Target, a DUF4428 domain-containing protein from Bacillaceae: MGFFSLKAICAICDRKVGLNRFRIADKKWICPGCFSKAGGLKEIVKSGKPIQKMSVEDIQALIAQKENSN

Starting binder, a 124-residue nanobody: QVKLEESGGGLVQAGGSLRLSCAASERIDNVQAGAWFRQAPGAEREFVAVIMWNSGRTYYADSVKGRFTISRDNAKVTVYLQMNNLKREDTAVYFCAVIRLVPVGGGYEFEDYWGQGTQVTVSS

Predicted starting complex, target first:
Amino acid sequence: MGFFSLKAICAICDRKVGLNRFRIADKKWICPGCFSKAGGLKEIVKSGKPIQKMSVEDIQALIAQKENSN
Amino acid sequence: QVKLEESGGGLVQAGGSLRLSCAASERIDNVQAGAWFRQAPGAEREFVAVIMWNSGRTYYADSVKGRFTISRDNAKVTVYLQMNNLKREDTAVYFCAVIRLVPVGGGYEFEDYWGQGTQVTVSS
């Protein structure tokens, strides 16, 4: 494994993410940009589901929902 | 382990008021939000209110806007819910939640704490 470095990749946008990243389900990460597109903590709390248990599909649904509000 | 203790529930007549409190047993670092949810018999748990911890900005379910007010005490990790003009449909078990950020593996994870629930019963 010396030939490969594991890099944190946003599970939503597939971009490289730094230390400012958020854990979701299945040990995946999302970047601050995708977290904001999903509506941030407000919308995640309103959903009633902890973000660390949210799937990629759950996050994508929130993003789609927020696209047409605010 | 940090525990949340809810209080202030009980039986109240329609049109009345109650004030719920939710206190953490010890200090919680990096709190991001406090919230209240409720669950009526046979129903799914539903969102009631959230307060963003640092800004103090609040958001409410449409069913409680203008009647309920969420607030918090920064010095203690304490979340409040003032419930005015109570209606029979407000009858439920009310749960508080506190959400914080925890550094993990070169990133962050949200960690949520929940109370045990307190019963609110609104009689006609």

The site combined a helical surface of the target, including Phe35, Leu41, Lys42, Val45 and Ile51, with a loop and strand running through Arg21, Phe22 and Arg23. The nanobody's framework, CDR1 and CDR2 lay against the helical part, while CDR3 reached both regions. Residues are numbered sequentially along each chain, not by an antibody scheme. All structures were modeled rather than measured, so every effect on binding is a prediction.

## Ile99Trp and Phe110Asp

The Ile99Trp and Phe110Asp variant was predicted to bind far more weakly than the starting design, the first incumbent. In CDR3, Ile99 had rested on target Val45, and Phe110 among target Phe22, Phe35, Leu41 and Ile51. The variant could not be placed reliably. Burying a charge in that hydrophobic pocket was probably costly, although the bulky tryptophan may also have contributed.

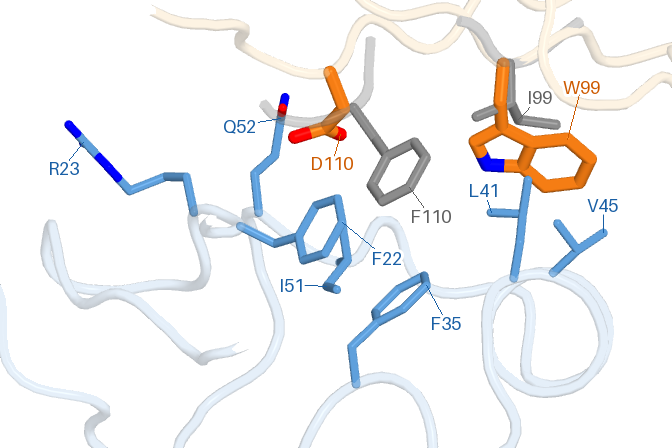
Phe110Asp and Ile99Trp overlaid on the earlier pose near target Phe22, Phe35, Leu41 and Val45, with old side chains gray, new ones orange and target residues blue. Dashes in these pictures mark polar contacts in a single prediction; the discussion ignores those that don't recur across predictions.

## Gly105Pro and Phe110Met

The computed verdict on Gly105Pro with Phe110Met was unchanged binding. CDR3 Gly105 had only grazed target Arg21 and Trp29, whereas proline met Phe4. Met110 kept target Ile51, exchanged its other pocket partners for Ile44 and Pro50, and hydrogen-bonded through its backbone to Gln52. Binder Glu109 gained a salt bridge to target Arg23, while binder Phe37 and Leu101 lost contacts. Gains and losses may have cancelled, and the incumbent stayed.

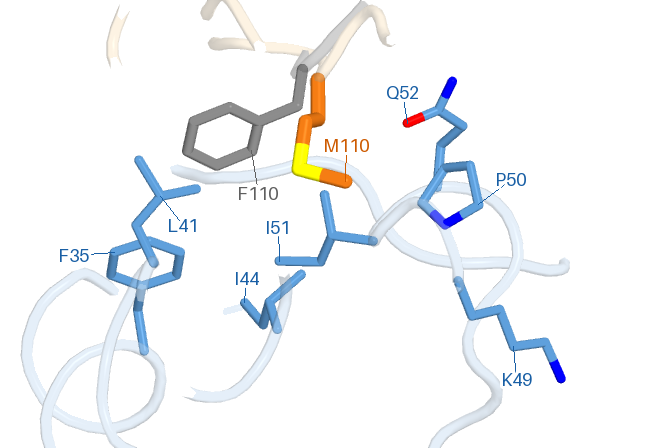
Phe110Met beside target Ile44, Pro50, Ile51 and Gln52.

## Gln32Leu

With Gln32Leu in place, the modeled binder appeared to underperform the incumbent. CDR1 Gln32 had leaned on target Leu41, and the variant yielded no dependable pose. Leucine would seem a natural partner for leucine, so the contacts did not explain the loss.

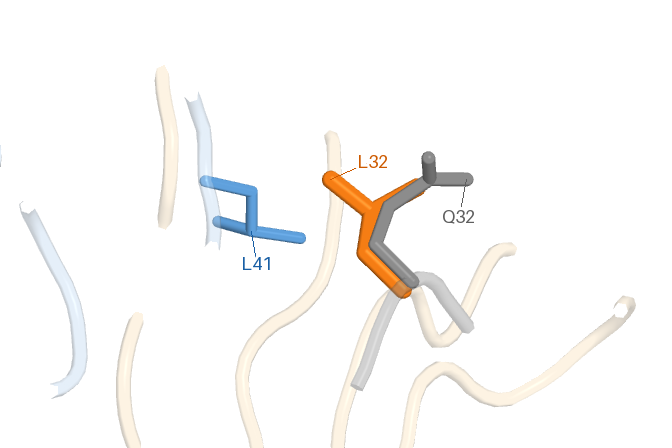
Gln32Leu next to target Leu41.

## Tyr59Phe and Tyr108Gly

The Tyr59Phe and Tyr108Gly variant was predicted to bind more weakly than the incumbent. CDR2 Tyr59 had lain against target Lys42. CDR3 Tyr108 had covered target Phe22 and made backbone-to-backbone hydrogen bonds with Arg21 and Arg23. The new pose was uncertain. Glycine removes the ring and may have loosened this backbone pairing, but neither mutation was isolated.

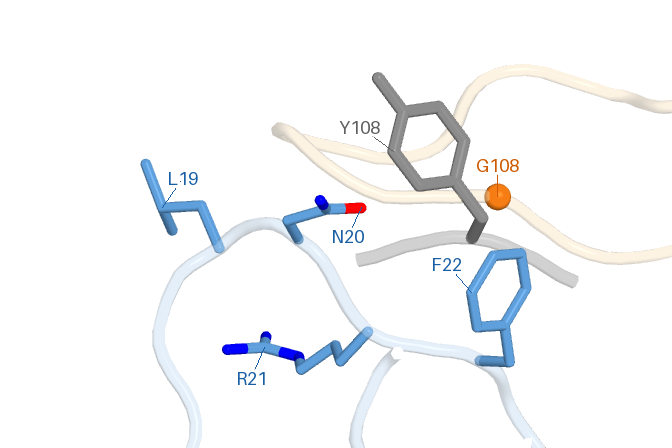
Tyr108Gly alongside target Leu19, Asn20, Arg21 and Phe22.

## Phe110Trp and Asp112Trp

For Phe110Trp with Asp112Trp, the computed verdict was essentially unchanged binding. Trp110 retained the phenylalanine's pocket partners and added a backbone hydrogen bond to target Gln52. Nearby in CDR3, Trp112 extended the aspartate's contact with target Pro50 to Val45 and Gly48, while binder Ile99 lost Val45. The pocket seemed to accommodate a larger ring, but the pair did not displace the incumbent.

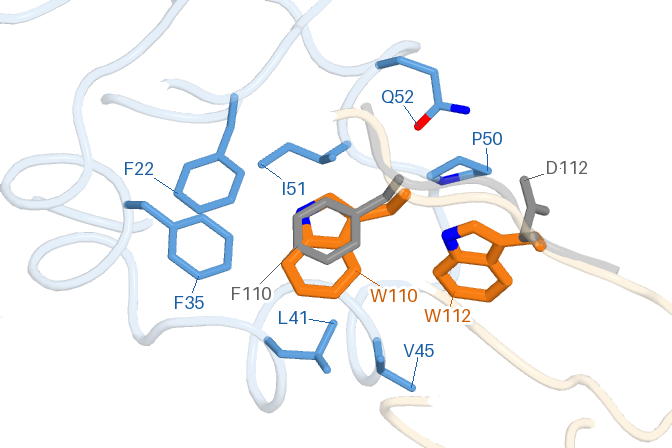
Phe110Trp and Asp112Trp among target Phe22, Phe35, Leu41, Val45, Pro50 and Ile51.

## Gly105Asp

Carrying Gly105Asp, the modeled binder appeared to outbind the incumbent. Where glycine had scarcely reached the target, aspartate formed a salt bridge with Arg23, lay against Trp29 and hydrogen-bonded through its backbone to Arg21. An acidic group plausibly suited this arginine-rich edge. The variant became the incumbent.

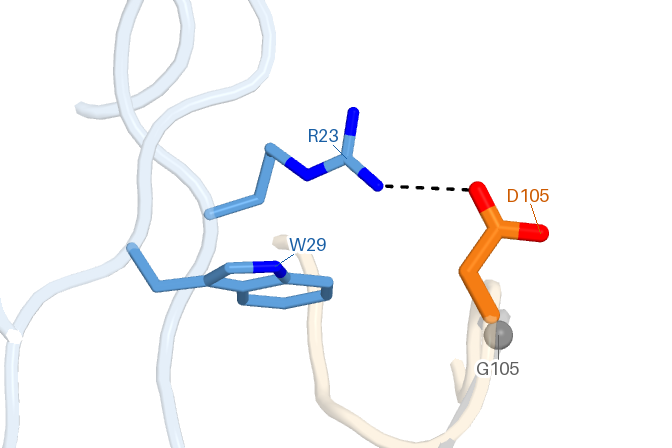
Gly105Asp with target Arg23 and Trp29.

## Phe110Leu

The Phe110Leu variant was predicted to bind more weakly than the incumbent. Leucine still touched target Phe35, Leu41 and Ile51, but lost Phe22 and the backbone hydrogen bond to Gln52 that Phe110 made in the incumbent. Binder Tyr108 also left Phe22, and binder Met52 gained target Leu41 as Gln32 lost it. The smaller side chain apparently could not span the pocket.

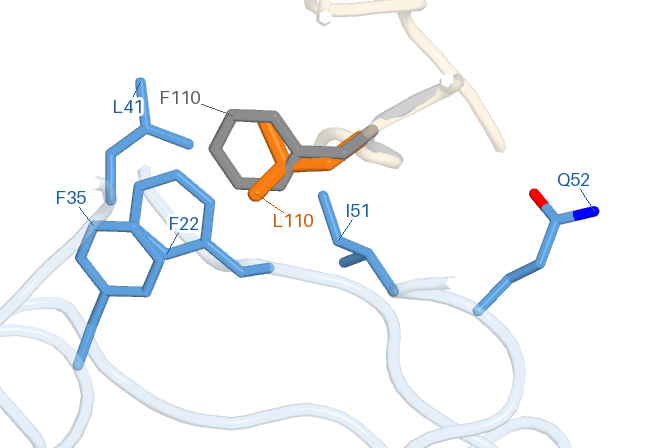
Phe110Leu amid target Phe22, Phe35, Leu41, Ile51 and Gln52.

## Gln32Lys and Met52Phe

The computed verdict on Gln32Lys with Met52Phe was greatly reduced binding. Gln32 and CDR2 Met52 had contacted the adjacent target residues Leu41 and Lys42, respectively. No reliable complex emerged, and this pair alone could not distinguish the effect of the new charge from that of the rigid ring.

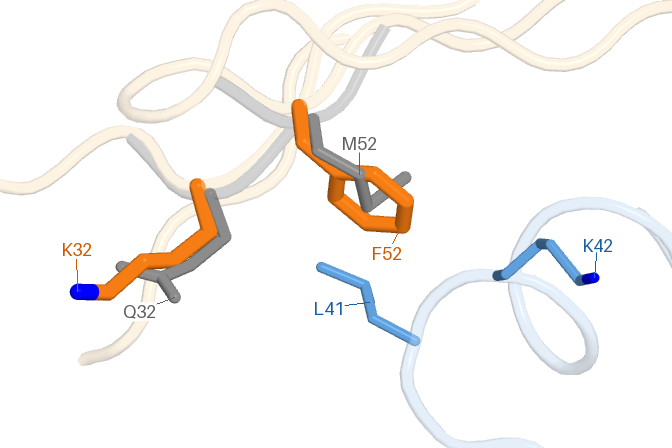
Met52Phe and Gln32Lys near target Leu41 and Lys42.

## Gln32Lys

With only Gln32Lys in place, the modeled binder appeared to match the incumbent, which was retained. Lysine merely brushed target Leu41, so the glutamine's closer contact seemed dispensable. This pointed to Met52Phe as the main liability in the preceding pair, perhaps because a ring fitted poorly where flexible methionine had met Lys42.

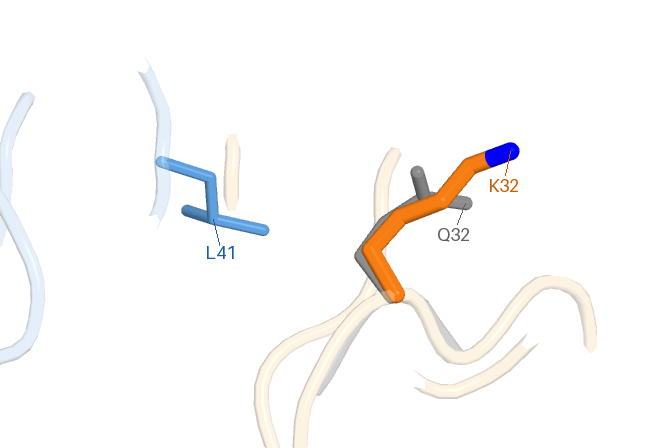
Gln32Lys beside target Leu41.

## Phe110Val

The Phe110Val variant was predicted to bind far more weakly than the incumbent. It could not be positioned with confidence. Valine is hydrophobic but even shorter than leucine, and probably left much of the pocket between target Phe22, Phe35, Leu41 and Ile51 empty.

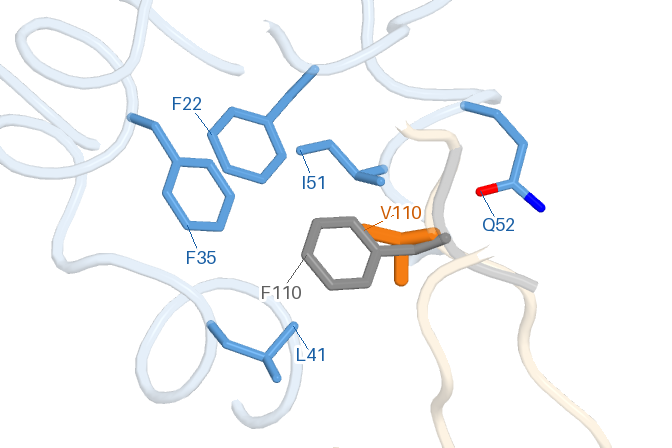
Phe110Val with target Phe22, Phe35, Leu41, Ile51 and Gln52.

## Ile99Met

For Ile99Met, the computed verdict was sharply reduced binding. Isoleucine had sat against target Val45, and methionine gave no trustworthy pose. Both are hydrophobic, so the compact, branched shape of isoleucine may have mattered, either against the helix or in supporting CDR3.

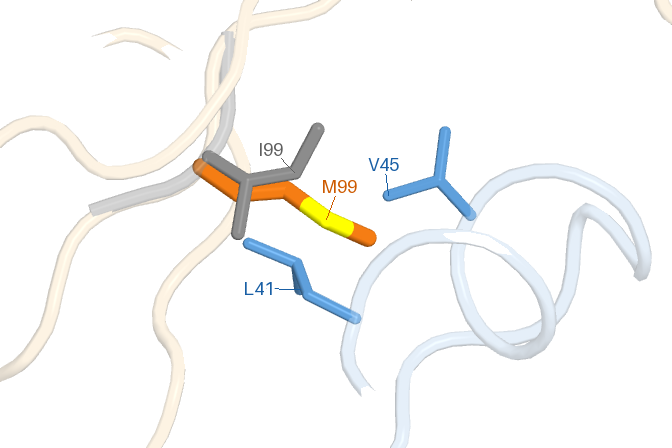
Ile99Met near target Leu41 and Val45.

## Asp105Gln and Asp112Tyr

With Asp105Gln and Asp112Tyr in place, the modeled binder appeared to outbind the incumbent by a wide margin. Gln105 gave up the salt bridge and backbone hydrogen bond, only skimming target Arg23 and Trp29. Tyr112 met target Pro50, as aspartate had. Binder Tyr108 gained target Asn20, while binder Glu109 lost Gln52. Aromatic rings often stack well on proline, but the contacts did not account for so large a gain, and neither mutation could be credited alone. Both were carried into the new incumbent.

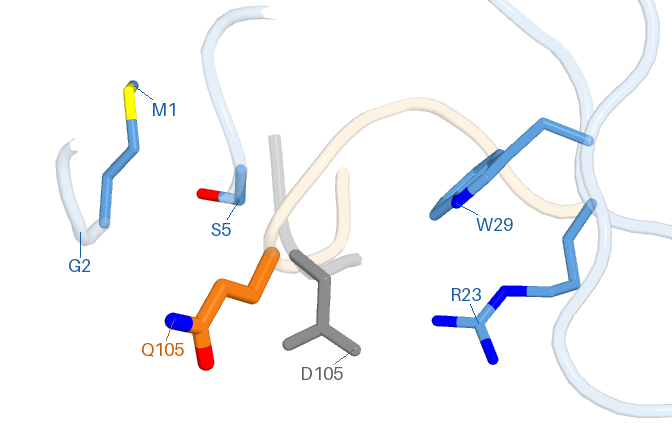
Asp105Gln with target Arg23, Trp29 and the N-terminal residues Met1, Gly2 and Ser5.

## Ala33Phe and Tyr59Asp

The Ala33Phe and Tyr59Asp variant was predicted to bind far more weakly than the incumbent. CDR1 Ala33 had hardly touched target Leu41, whereas phenylalanine pressed against Leu41, Lys42 and Val45. Asp59 traded Lys42 for a salt bridge with target Lys46, but approached the like-charged Glu43. Binder Arg45 gained a hydrogen bond to the backbone of target Gly48, while binder Met52, Leu101 and Tyr108 lost contacts. Crowding, repulsion or both may have outweighed the additions.

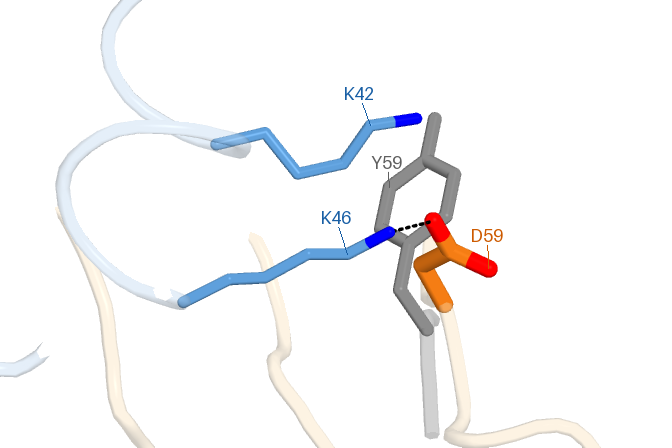
Tyr59Asp beside target Lys42 and Lys46.

## Ala33Asn and Tyr108Asn

The computed verdict on Ala33Asn with Tyr108Asn was much reduced binding, and the pose was unresolved. Tyr108 had lain on target Asn20 and Phe22 while pairing with the backbone of Arg21 and Arg23. Asparagine could offer no comparable aromatic surface, though placing another polar amide at position 33, near target Leu41, may also have been unfavorable.

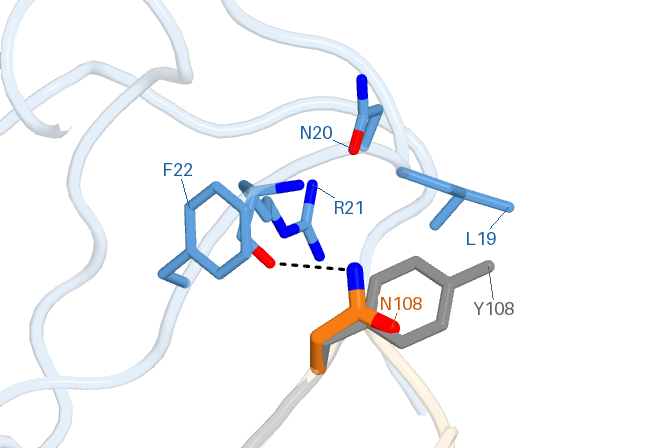
Tyr108Asn along target Leu19, Asn20, Arg21 and Phe22.

## Tyr59Phe and Tyr112Phe

Bearing Tyr59Phe and Tyr112Phe, the modeled binder appeared to underperform the incumbent. Phe59 kept target Lys42, and Phe112 kept Pro50 while adding Val45. Only the hydroxyl groups had been removed, suggesting that one or both were useful, although the contacts did not show how.

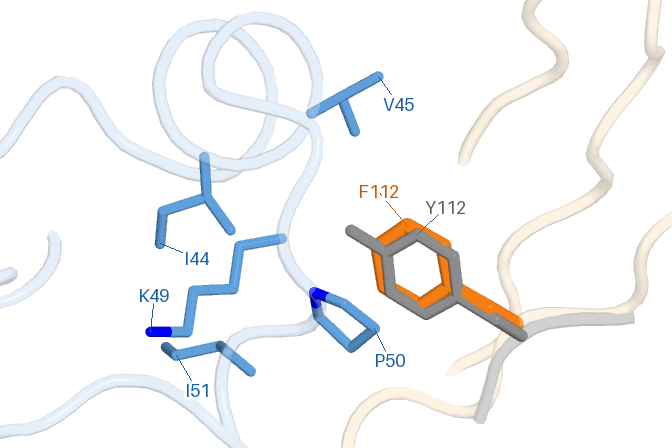
Tyr112Phe near target Ile44, Val45, Lys49, Pro50 and Ile51.

## Met52Asp

The Met52Asp variant was predicted to bind more weakly than the incumbent. Methionine had rested on target Lys42, but aspartate held no persistent contact despite its opposite charge. Binder Ala33 moved against target Leu41 without making up the loss. A long, flexible side chain probably suited the lysine's hydrocarbon stem better.

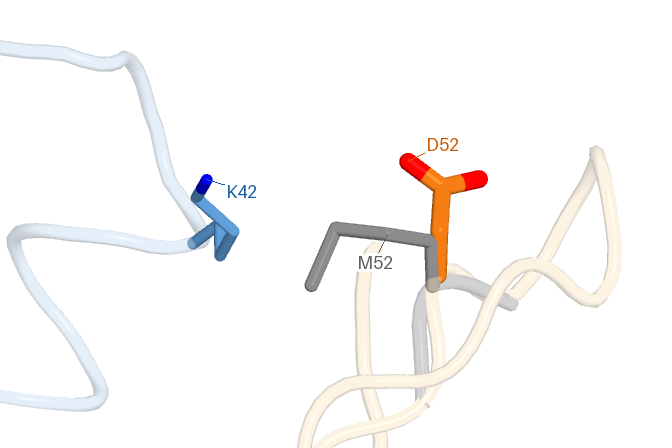
Met52Asp next to target Lys42.

## Gln32Lys with Gln105 and Tyr112

On this background, the computed verdict on Gln32Lys was unchanged binding, and the incumbent stood. Lysine lay against target Leu41 as glutamine had. Taken with the leucine result, this suggested that the position preferred a long side chain with a polar tip.

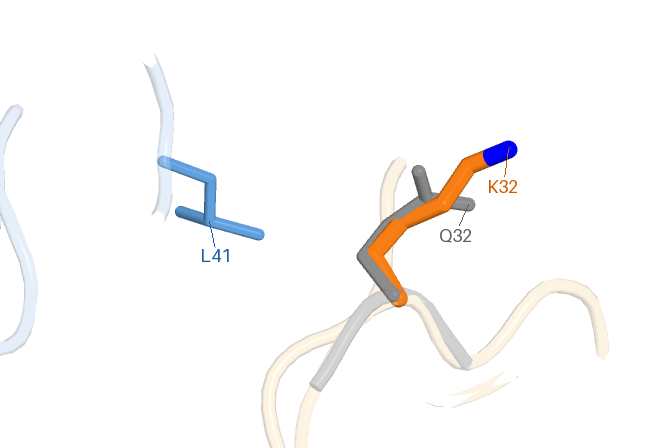
Gln32Lys with target Leu41.

## Ala33Lys and Ile99Ala

With Ala33Lys and Ile99Ala in place, the modeled binder appeared to fall far short of the incumbent. In the incumbent, Ile99 touched both target Leu41 and Val45, and Ala33 sat just off Leu41. No credible pose was obtained. Removing hydrophobic bulk and introducing a charge by the same patch could each have been damaging.

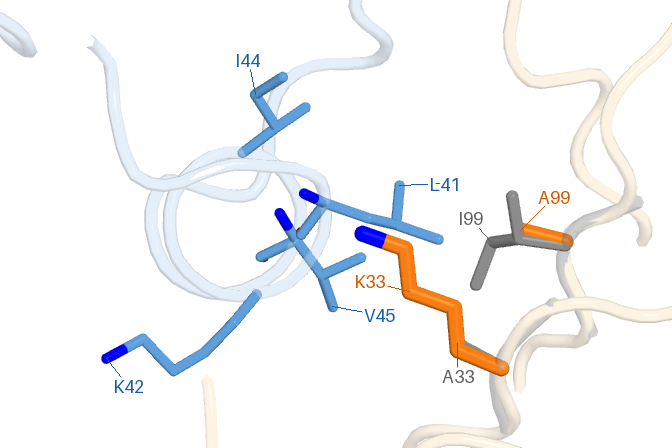
Ala33Lys and Ile99Ala overlaid on the earlier pose near target Leu41, Lys42, Ile44 and Val45.

## Gly107Asn and Tyr112Met

The Gly107Asn and Tyr112Met variant was predicted to bind far more weakly than the incumbent, and its placement was uncertain. CDR3 Gly107 had lightly touched target Leu19, Arg21 and Trp29, and Tyr112 had covered Pro50. Asparagine may have disturbed the neighboring backbone pairing, or methionine may have been a poor substitute for the ring.

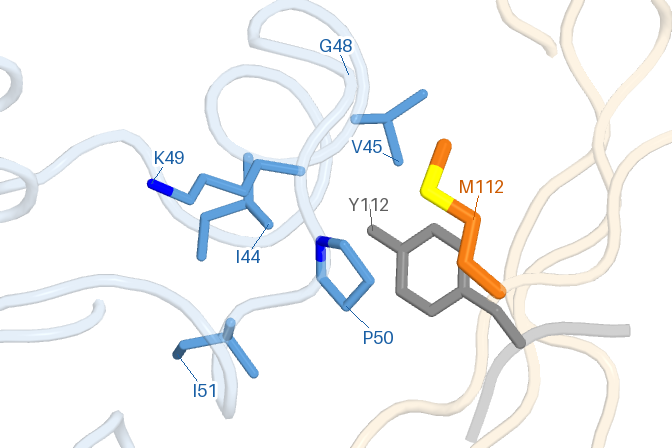
Tyr112Met beside target Ile44, Val45, Gly48, Lys49, Pro50 and Ile51.

## What the target favored

The best design overall was the Asp105Gln and Asp112Tyr variant: QVKLEESGGGLVQAGGSLRLSCAASERIDNVQAGAWFRQAPGAEREFVAVIMWNSGRTYYADSVKGRFTISRDNAKVTVYLQMNNLKREDTAVYFCAVIRLVPVQGGYEFEYYWGQGTQVTVSS

It differed from the start by Gly105Gln and Asp112Tyr and was predicted to bind far better, although its modeled interface was only moderately confident.

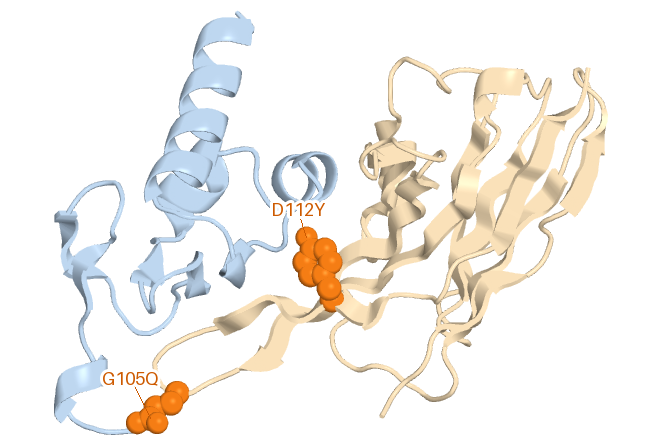
The whole final complex, with the target pale blue, the binder pale orange and the changed side chains, Gln105 and Tyr112, as orange spheres.

The predictions favored an interface carried mainly by CDR3. Position 110 called for a large hydrophobic side chain, preferably aromatic, in the pocket of target Phe22, Phe35, Leu41 and Ile51. Position 99 favored isoleucine against Leu41 and Val45. Binder Gly106 and Tyr108 supplied backbone hydrogen bonds along target Arg21 to Arg23, and the ring of Tyr108 seemed worth keeping on Phe22, though it was never changed alone. Aspartate improved on glycine at 105, but glutamine there together with tyrosine at 112, over target Pro50, did best. Outside CDR3, the models favored Met52 and probably Tyr59 against target Lys42, and accepted glutamine or lysine at 32, while the unmutated binder residues Phe37, Phe47 and Val50 lay against target Val45, Lys46 and Gly48.

The predictions argued against smaller aliphatic residues at 110, methionine at 99, leucine at 32, and aspartate or phenylalanine at 52. Every enlargement of Ala33 also fared badly, though always with a second mutation. Extra contacts or a new salt bridge were not, by themselves, a dependable sign of stronger predicted binding.